Side-chain choices for a nanobody against a Puccinia ACB domain protein

A phenylalanine sits in a surface loop of the ACB domain-containing protein from Puccinia, just past two consecutive methionines. Its ring offers a binder a hydrophobic foothold, beside helices that mix aromatic, aliphatic and polar side chains. A nanobody (VHH) directed at this site was varied step by step, and each variant was made from the best design so far and compared with it. All structures and binding outcomes described here were computed, and none came from an experiment.

Target sequence: MSGIDKKFEKATEIVKTLPSDGEDKPSQDEQLEFYALFKQATVGDVNSARPGMMDFTGKYKWDAWEKKKGMASEEAKTKYVQLLKTKLEKSSDQEQAKKLLEQLESA

Starting nanobody: EVQLVESGGGLVQPGGSLTLSCAASGSISDFYLVAWYRQAPGKKRELVADIRNNGKTDYMDSVKGRFTISRDNAKNSVYLQMNSLRAEDTAVYYCAALRIRRGFDFYVHWGQGTLVTVSS

Modelled complex:
Amino acid sequence: MSGIDKKFEKATEIVKTLPSDGEDKPSQDEQLEFYALFKQATVGDVNSARPGMMDFTGKYKWDAWEKKKGMASEEAKTKYVQLLKTKLEKSSDQEQAKKLLEQLESA
Amino acid sequence: EVQLVESGGGLVQPGGSLTLSCAASGSISDFYLVAWYRQAPGKKRELVADIRNNGKTDYMDSVKGRFTISRDNAKNSVYLQMNSLRAEDTAVYYCAALRIRRGFDFYVHWGQGTLVTVSS
């Protein structure tokens, strides 16, 4: 397991613990970006046809993932980790953010 | 729970105009996007237009230049201005709002729809 693989795994664990409400919850744009990078990192390029009109949520999930097409798994993992670090650096709870950043860096 | 209520549908002559409204019971700034869909008799529901939380818009080809989607955060409302209406625009129009929740839970709130009939 490479160094970025371990950091990515820790990052996905931390993202699951982020607030679901309040000022520190991920924005809608951040959540979509986390999703798209996660799919690119773990699956690779989008591998299905663009969903039809009857699959409304699928359309927007597919579009976000498709924008990452061609990105290597390690690059997607790196960008995912970077997105989390940026979010934590802007957190209103700096003590918790520092703790999580240290966990991420030491992974 | 967020509820979406469409209004403004009705009977209009070809070439006429209508404005559809979608009023939300909560803040529309909490959605990734709000969209208008329509479903004509015997056809599948289709995306007409959407507006993202950053104000960017997108339109289906057949309505570009005729329809304009807009939002008013203070009124928690999204509008669809429909000009130069044609018979083929006859449909039930639905407001839909996409929210991304924890765990990549992509959830759509749907309104009940408003009927637009374009006929002489």

Residues are numbered sequentially along each chain, not by an antibody scheme. In the starting model, the binder's CDR1 loop placed Y32 against target Q28 and L32, and L33 against target Y60. Its CDR3 loop laid L98, I100, F104, F106 and V108 along the target's helices, while framework residues Y37 and W110 met the loop phenylalanine, target F56.

The first variant carried I100N in CDR3 and ranked far lower than the start. The isoleucine had rested against target Q31 and L32, with a backbone hydrogen bond to target Q28. With asparagine, no reliable binding arrangement emerged. The two side chains are similar in size, so the likely problem was a polar amide where the target's leucine suited a hydrocarbon.

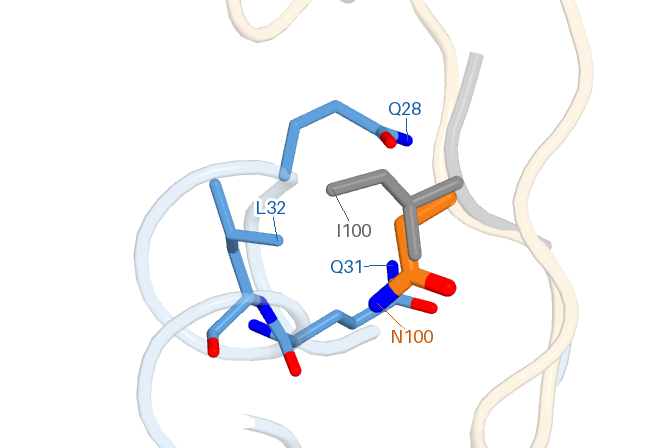
Binder I100N near target Q28, Q31 and L32, with the old side chain in gray, the new one in orange and target residues in blue. Each close-up shows one of several predicted models, with close polar atoms joined by dashes; some don't hold up in repeat predictions, and the text doesn't count them.

D30Y in CDR1, together with F106M in CDR3, was strongly disfavored by the calculation. Binder D30 had only grazed target Q28, whereas F106 had nestled among target L32, Y35, T57 and K61. The variant could not be placed with confidence. Trading that flat ring for a flexible chain was the more plausible cause, although the substitutions were not tested separately.

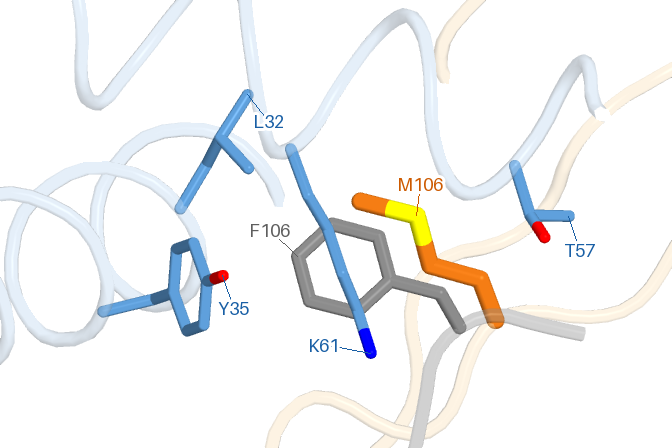
Binder F106M with target L32, Y35, T57 and K61.

A variant combining R101L and F106Y, both in CDR3, was predicted to bind much more weakly. Its position on the target was uncertain. Binder R101 had made only glancing contact with target Q31. Tyrosine kept the ring at position 106 but added a hydroxyl, which may have lacked room or a hydrogen-bond partner, though R101L could also have contributed.

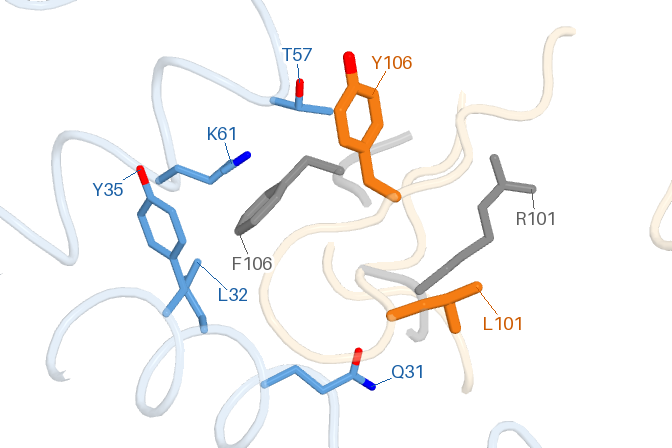
Binder F106Y and R101L with target Q31, L32, Y35, T57 and K61.

L33W in CDR1 ranked far lower than the start. The leucine had leaned on target Y60, and the tryptophan variant gave no dependable model of the complex. Both residues are hydrophobic, which suggested that the much larger indole ring did not fit the available space.

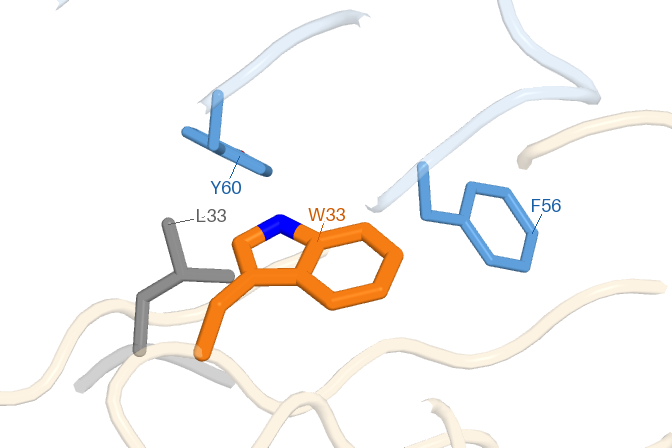
Binder L33W with target F56 and Y60.

The neighboring CDR3 substitutions R99N and I100T were strongly disfavored. Binder R99 had merely brushed target Q28, while I100 had covered target Q31 and L32, and the new contacts could not be assigned reliably. Threonine is branched like isoleucine but smaller and more polar. The result agreed with I100N in suggesting a need for hydrophobic bulk, with the share of R99N unknown.

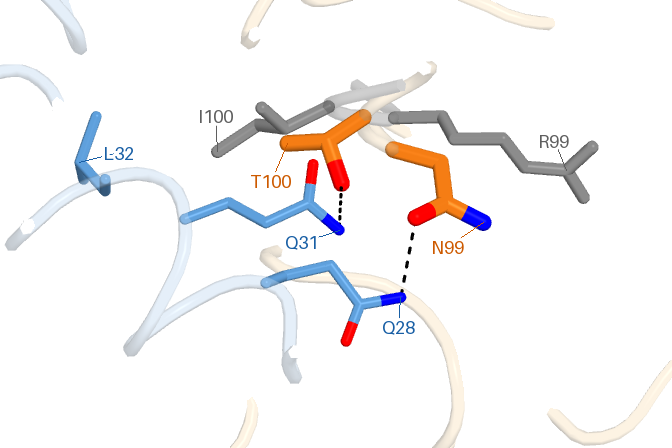
Binder I100T and R99N with target Q28, Q31 and L32.

With F104N and F106V in CDR3, the nanobody was predicted to bind far more weakly. Binder F104 had lain against target F34, Y35 and F38, next to the patch occupied by F106. Removing both rings took away much nonpolar surface and left no convincing bound arrangement. The variant could not show which loss mattered more.

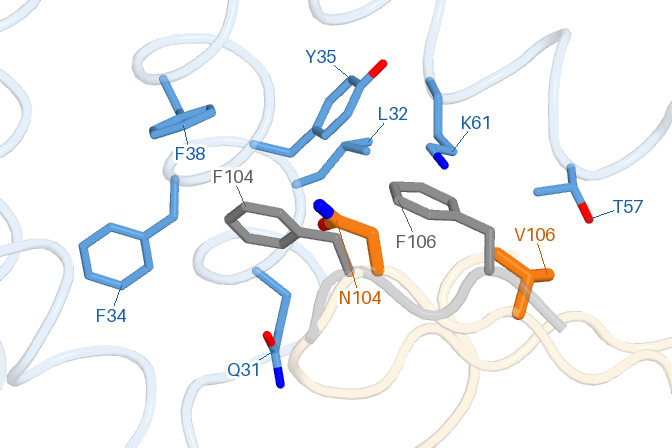
Binder F104N and F106V with target Q31, L32, F34, Y35, F38, T57 and K61.

Y32D in CDR1 ranked far lower. The tyrosine had covered target Q28 and L32 and made a backbone hydrogen bond to Q28, but the aspartate variant had no well-defined placement. A short, charged side chain would cover the target's leucine poorly, and it might also be repelled by nearby target D29.

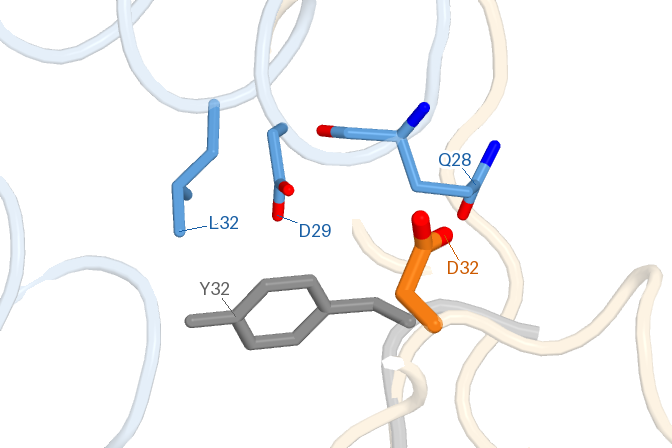
Binder Y32D, laid onto the earlier design's pose, with target Q28, D29 and L32.

R102K in CDR3 ranked about level with the start. The arginine had donated a hydrogen bond to the backbone of target L18. Lysine bonded to the backbone at target K16 and L18 and touched T17, while binder R45 gained contact with target M54. One long, positive side chain apparently stood in for the other, and the substitution was not kept.

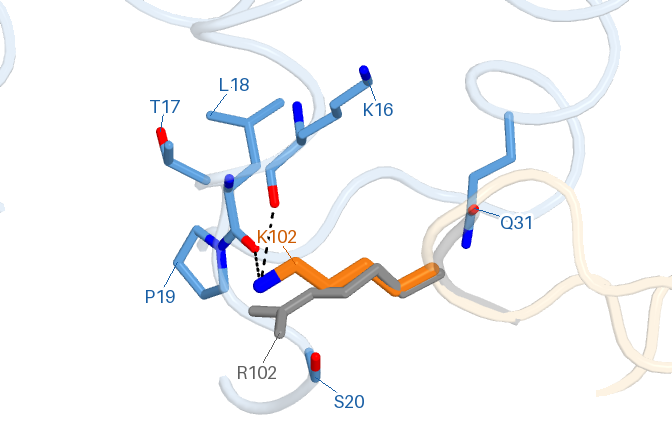
Binder R102K with target K16, T17, L18, P19, S20 and Q31.

R102L, at the same position, was predicted to bind more weakly. Leucine settled against target L18, P26 and Q31, with a backbone hydrogen bond to Q31, but its side chain could not replace the bond to L18. The added packing apparently did not make up for losing a charged, polar tip. The start remained the best design so far.

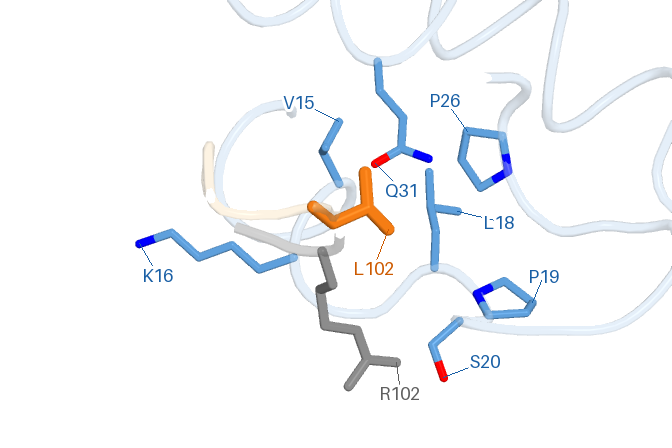
Binder R102L with target V15, K16, L18, P19, S20, P26 and Q31.

V108E in CDR3 was predicted to bind more tightly. Valine had simply touched target T57, whereas glutamate hydrogen-bonded to it and lay against target F56. Glutamate probably suited this spot because its carbon stem can meet a ring while its carboxylate accepts a bond from threonine. Other contacts shifted too: binder L98 reached target T57, R102 exchanged its bond to target L18 for contacts with K16 and Q31, and F104 left target F34 and Y35. V108E was carried forward.

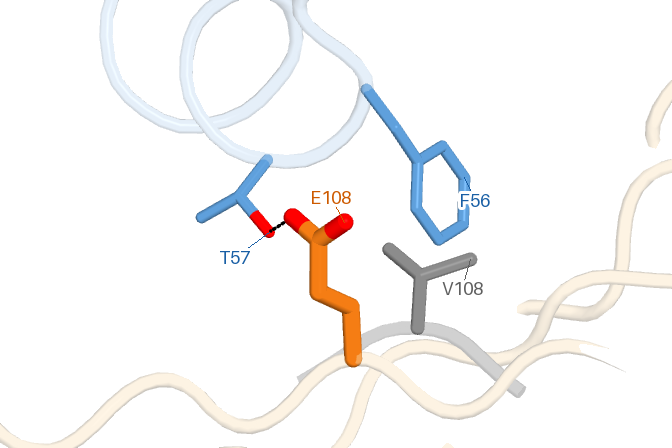
Binder V108E with target F56 and T57.

On that background, Y32R in CDR1 was strongly disfavored by the calculation. Arginine retained contact with target Q28 and L32, formed a salt bridge with D29 and hydrogen-bonded to Y60, although the backbone bond to Q28 disappeared. These contacts did not explain so large a drop. Taken with Y32D, the result suggested that a charge of either sign was costly over the target's leucine.

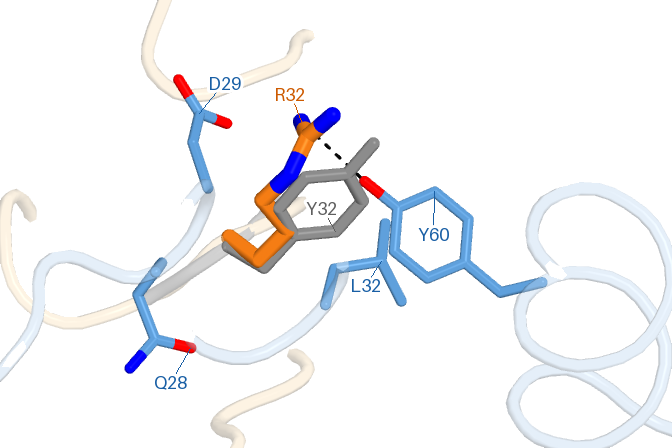
Binder Y32R with target Q28, D29, L32 and Y60.

Y32L left the ranking essentially unchanged. Like the tyrosine, the binder's new leucine rested on target Q28 and L32 and made the backbone hydrogen bond to Q28. Elsewhere, binder F104 regained target F34 and Y35. Position 32 thus appeared to need an uncharged packing surface but not necessarily a ring. The tyrosine was retained.

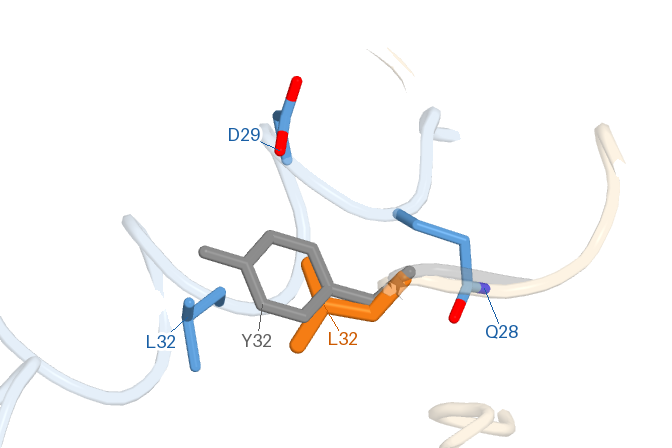
Binder Y32L with target Q28, D29 and L32.

F104R in CDR3 ranked higher than the best design so far. In that design, the phenylalanine had contacted target K16 and F38. Arginine stayed against K16, lost F38 and brought its positive charge close to the lysine's, which would ordinarily be unfavorable. The contacts therefore did not account for the gain, but the ring was evidently dispensable in this background. F104R was kept alongside V108E.

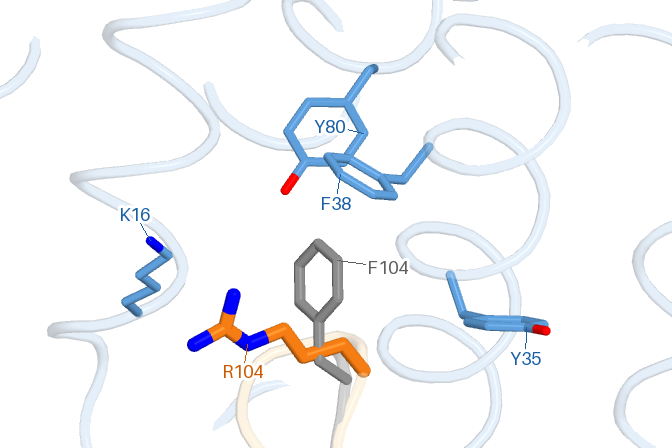
Binder F104R with target K16, Y35, F38 and Y80.

F106E in CDR3 was predicted to bind much more weakly. Glutamate formed a salt bridge with target K61 but gave up the ring's contacts with target L32, Y35 and T57. Binder Y32 also lost its hold on target L32, and new polar contacts from CDR2 did not rescue the variant. This substitution isolated position 106, and it suggested that a charge pair was a poor exchange for broad aromatic packing.

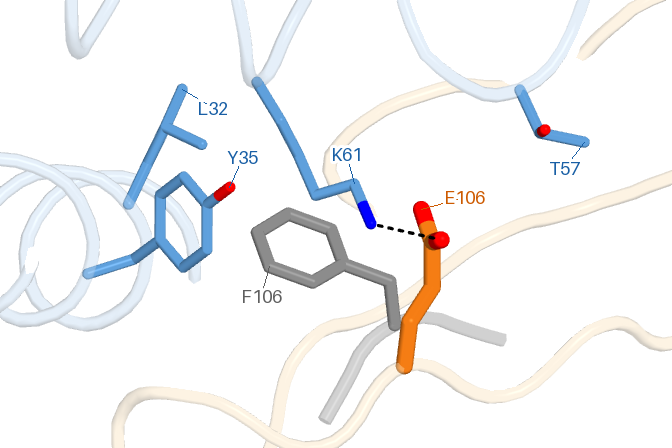
Binder F106E with target L32, Y35, T57 and K61.

The CDR1 pair F31M and L33N was neither favored nor disfavored. Binder position 31 only skimmed target Q28 with either side chain. Asparagine at 33 preserved the leucine's contacts with target F56 and Y60 and added a hydrogen bond to Y60. That bond may only have repaid the cost of taking an amide out of water. Neither substitution was adopted.

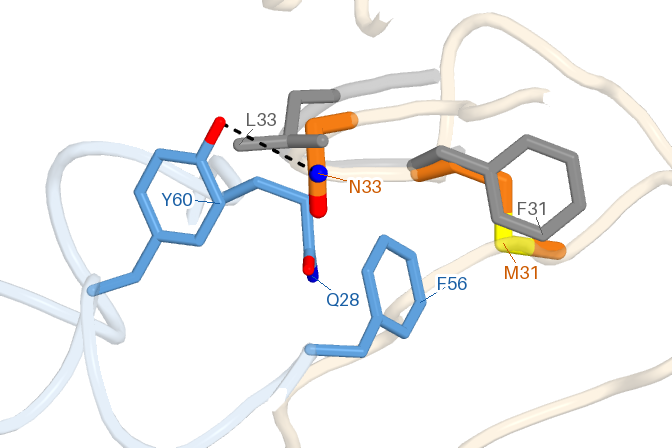
Binder L33N and F31M with target Q28, F56 and Y60.

L33A in CDR1, combined with R99T in CDR3, was favored by the calculation. Alanine still touched target F56 and Y60. Threonine gave up a salt bridge that R99 had by then formed with target D21, and scarcely reached target Q28. Binder Y32 lost its backbone bond to Q28, but Y32 and R52 both gained contact with target Y60, and binder D50 paired with target K59. The smaller residue at 33 may have let its neighbors approach, although neither substitution could be credited alone. Both were carried forward.

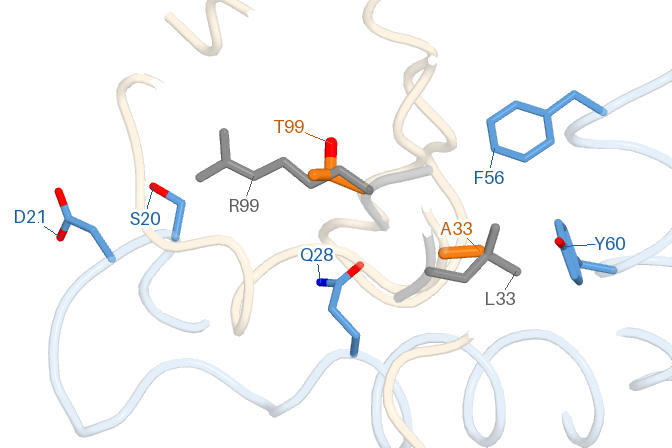
Binder L33A and R99T with target S20, D21, Q28, F56 and Y60.

T99S in CDR3 ranked on a par with the best design so far. Serine, like threonine, made only marginal contact with target Q28, and the backbone bond from binder Y32 to Q28 returned. The threonine's methyl group seemed to matter little at this edge of the interface, and T99 stayed.

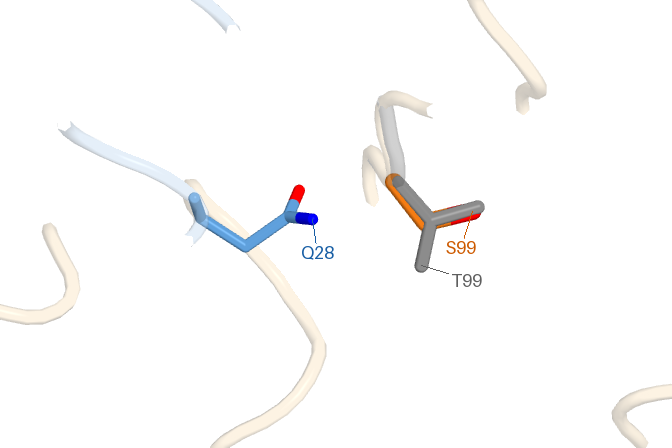
Binder T99S with target Q28.

A33F in CDR1 with E108Q in CDR3 ranked lower. Phenylalanine reached target M53 as well as F56 and Y60, but binder A35 lost contact with F56, and binder D50 lost its bonds to target K59 and Y60. Glutamine avoided the glutamate's like charge near target D55 and still bonded to target T57, though no longer to its backbone. Crowding at 33 would agree with L33W, but either substitution could have caused the decline. Neither was kept.

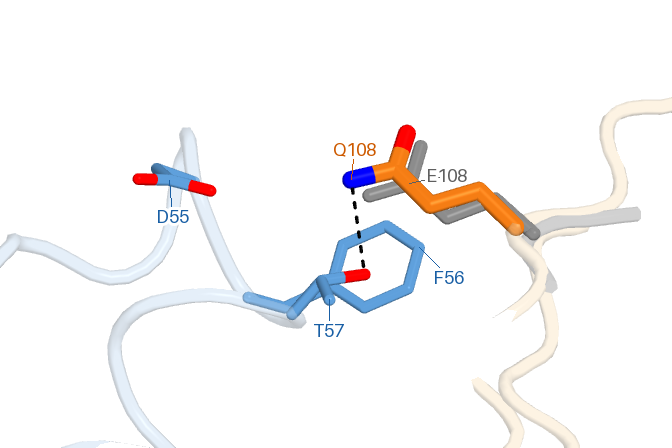
Binder E108Q with target D55, F56 and T57.

With S29R and F31E in CDR1, predicted binding was about the same. Binder S29 had made no consistent contact, and arginine only grazed target Q28, as did both the old and new residues at 31. Some contacts shifted around target F56, T57 and Y60. The new charges were probably tolerated because they remained largely in water, and the pair was not adopted.

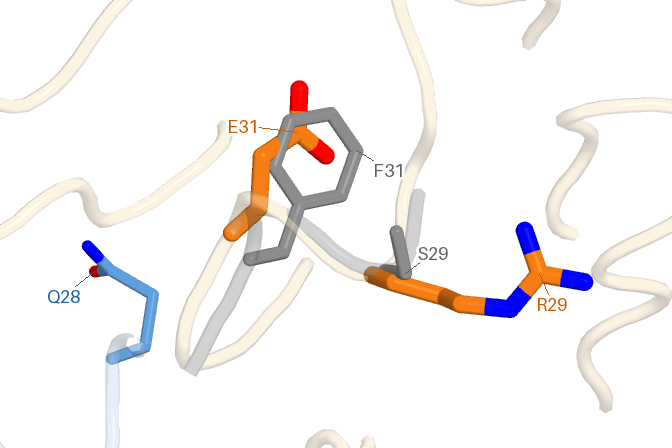
Binder F31E and S29R with target Q28.

The best design overall carried L33A, R99T, F104R and V108E. It ranked far higher than the start, and its interface was modelled with confidence.

Final nanobody: EVQLVESGGGLVQPGGSLTLSCAASGSISDFYAVAWYRQAPGKKRELVADIRNNGKTDYMDSVKGRFTISRDNAKNSVYLQMNSLRAEDTAVYYCAALTIRRGRDFYEHWGQGTLVTVSS

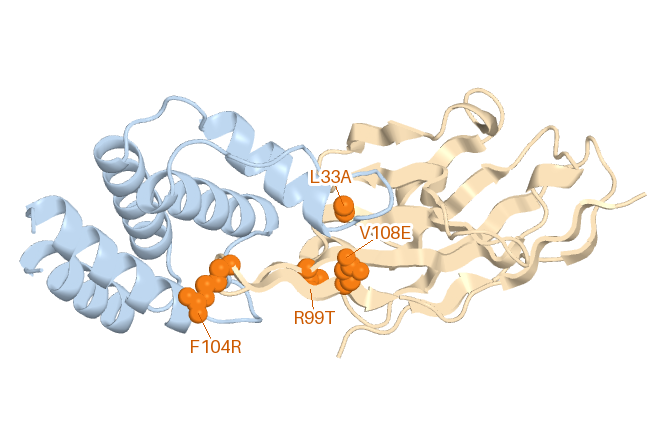
The whole final complex, with the target in pale blue, the binder in pale orange and the side chains that differ from the start as orange spheres.

Taken together, the predictions favored a binder that covered the helical surface around target L32 and Y35 with hydrophobic side chains. That meant phenylalanine at binder position 106, isoleucine at 100, and tyrosine or leucine at 32. Around target F56 and Y60, the preferred design combined packing from binder Y37 and L98 with a small residue at 33, accompanied by threonine or serine at 99.

Polar side chains were favored beside these patches: glutamate at binder 108 to hydrogen-bond with target T57, arginine or lysine at 102, and arginine at 104, for reasons the contacts left unclear. Binder D50 supplied a salt bridge to target K59, while binder positions 29 and 31 tolerated change without benefit. The predictions argued against a charge at 32, a small polar residue at 100, leucine at 102, a bulky ring at 33 and replacement of the phenylalanine at 106. Where hydrophobic packing carried the interface, they favored keeping it even when a new salt bridge was on offer.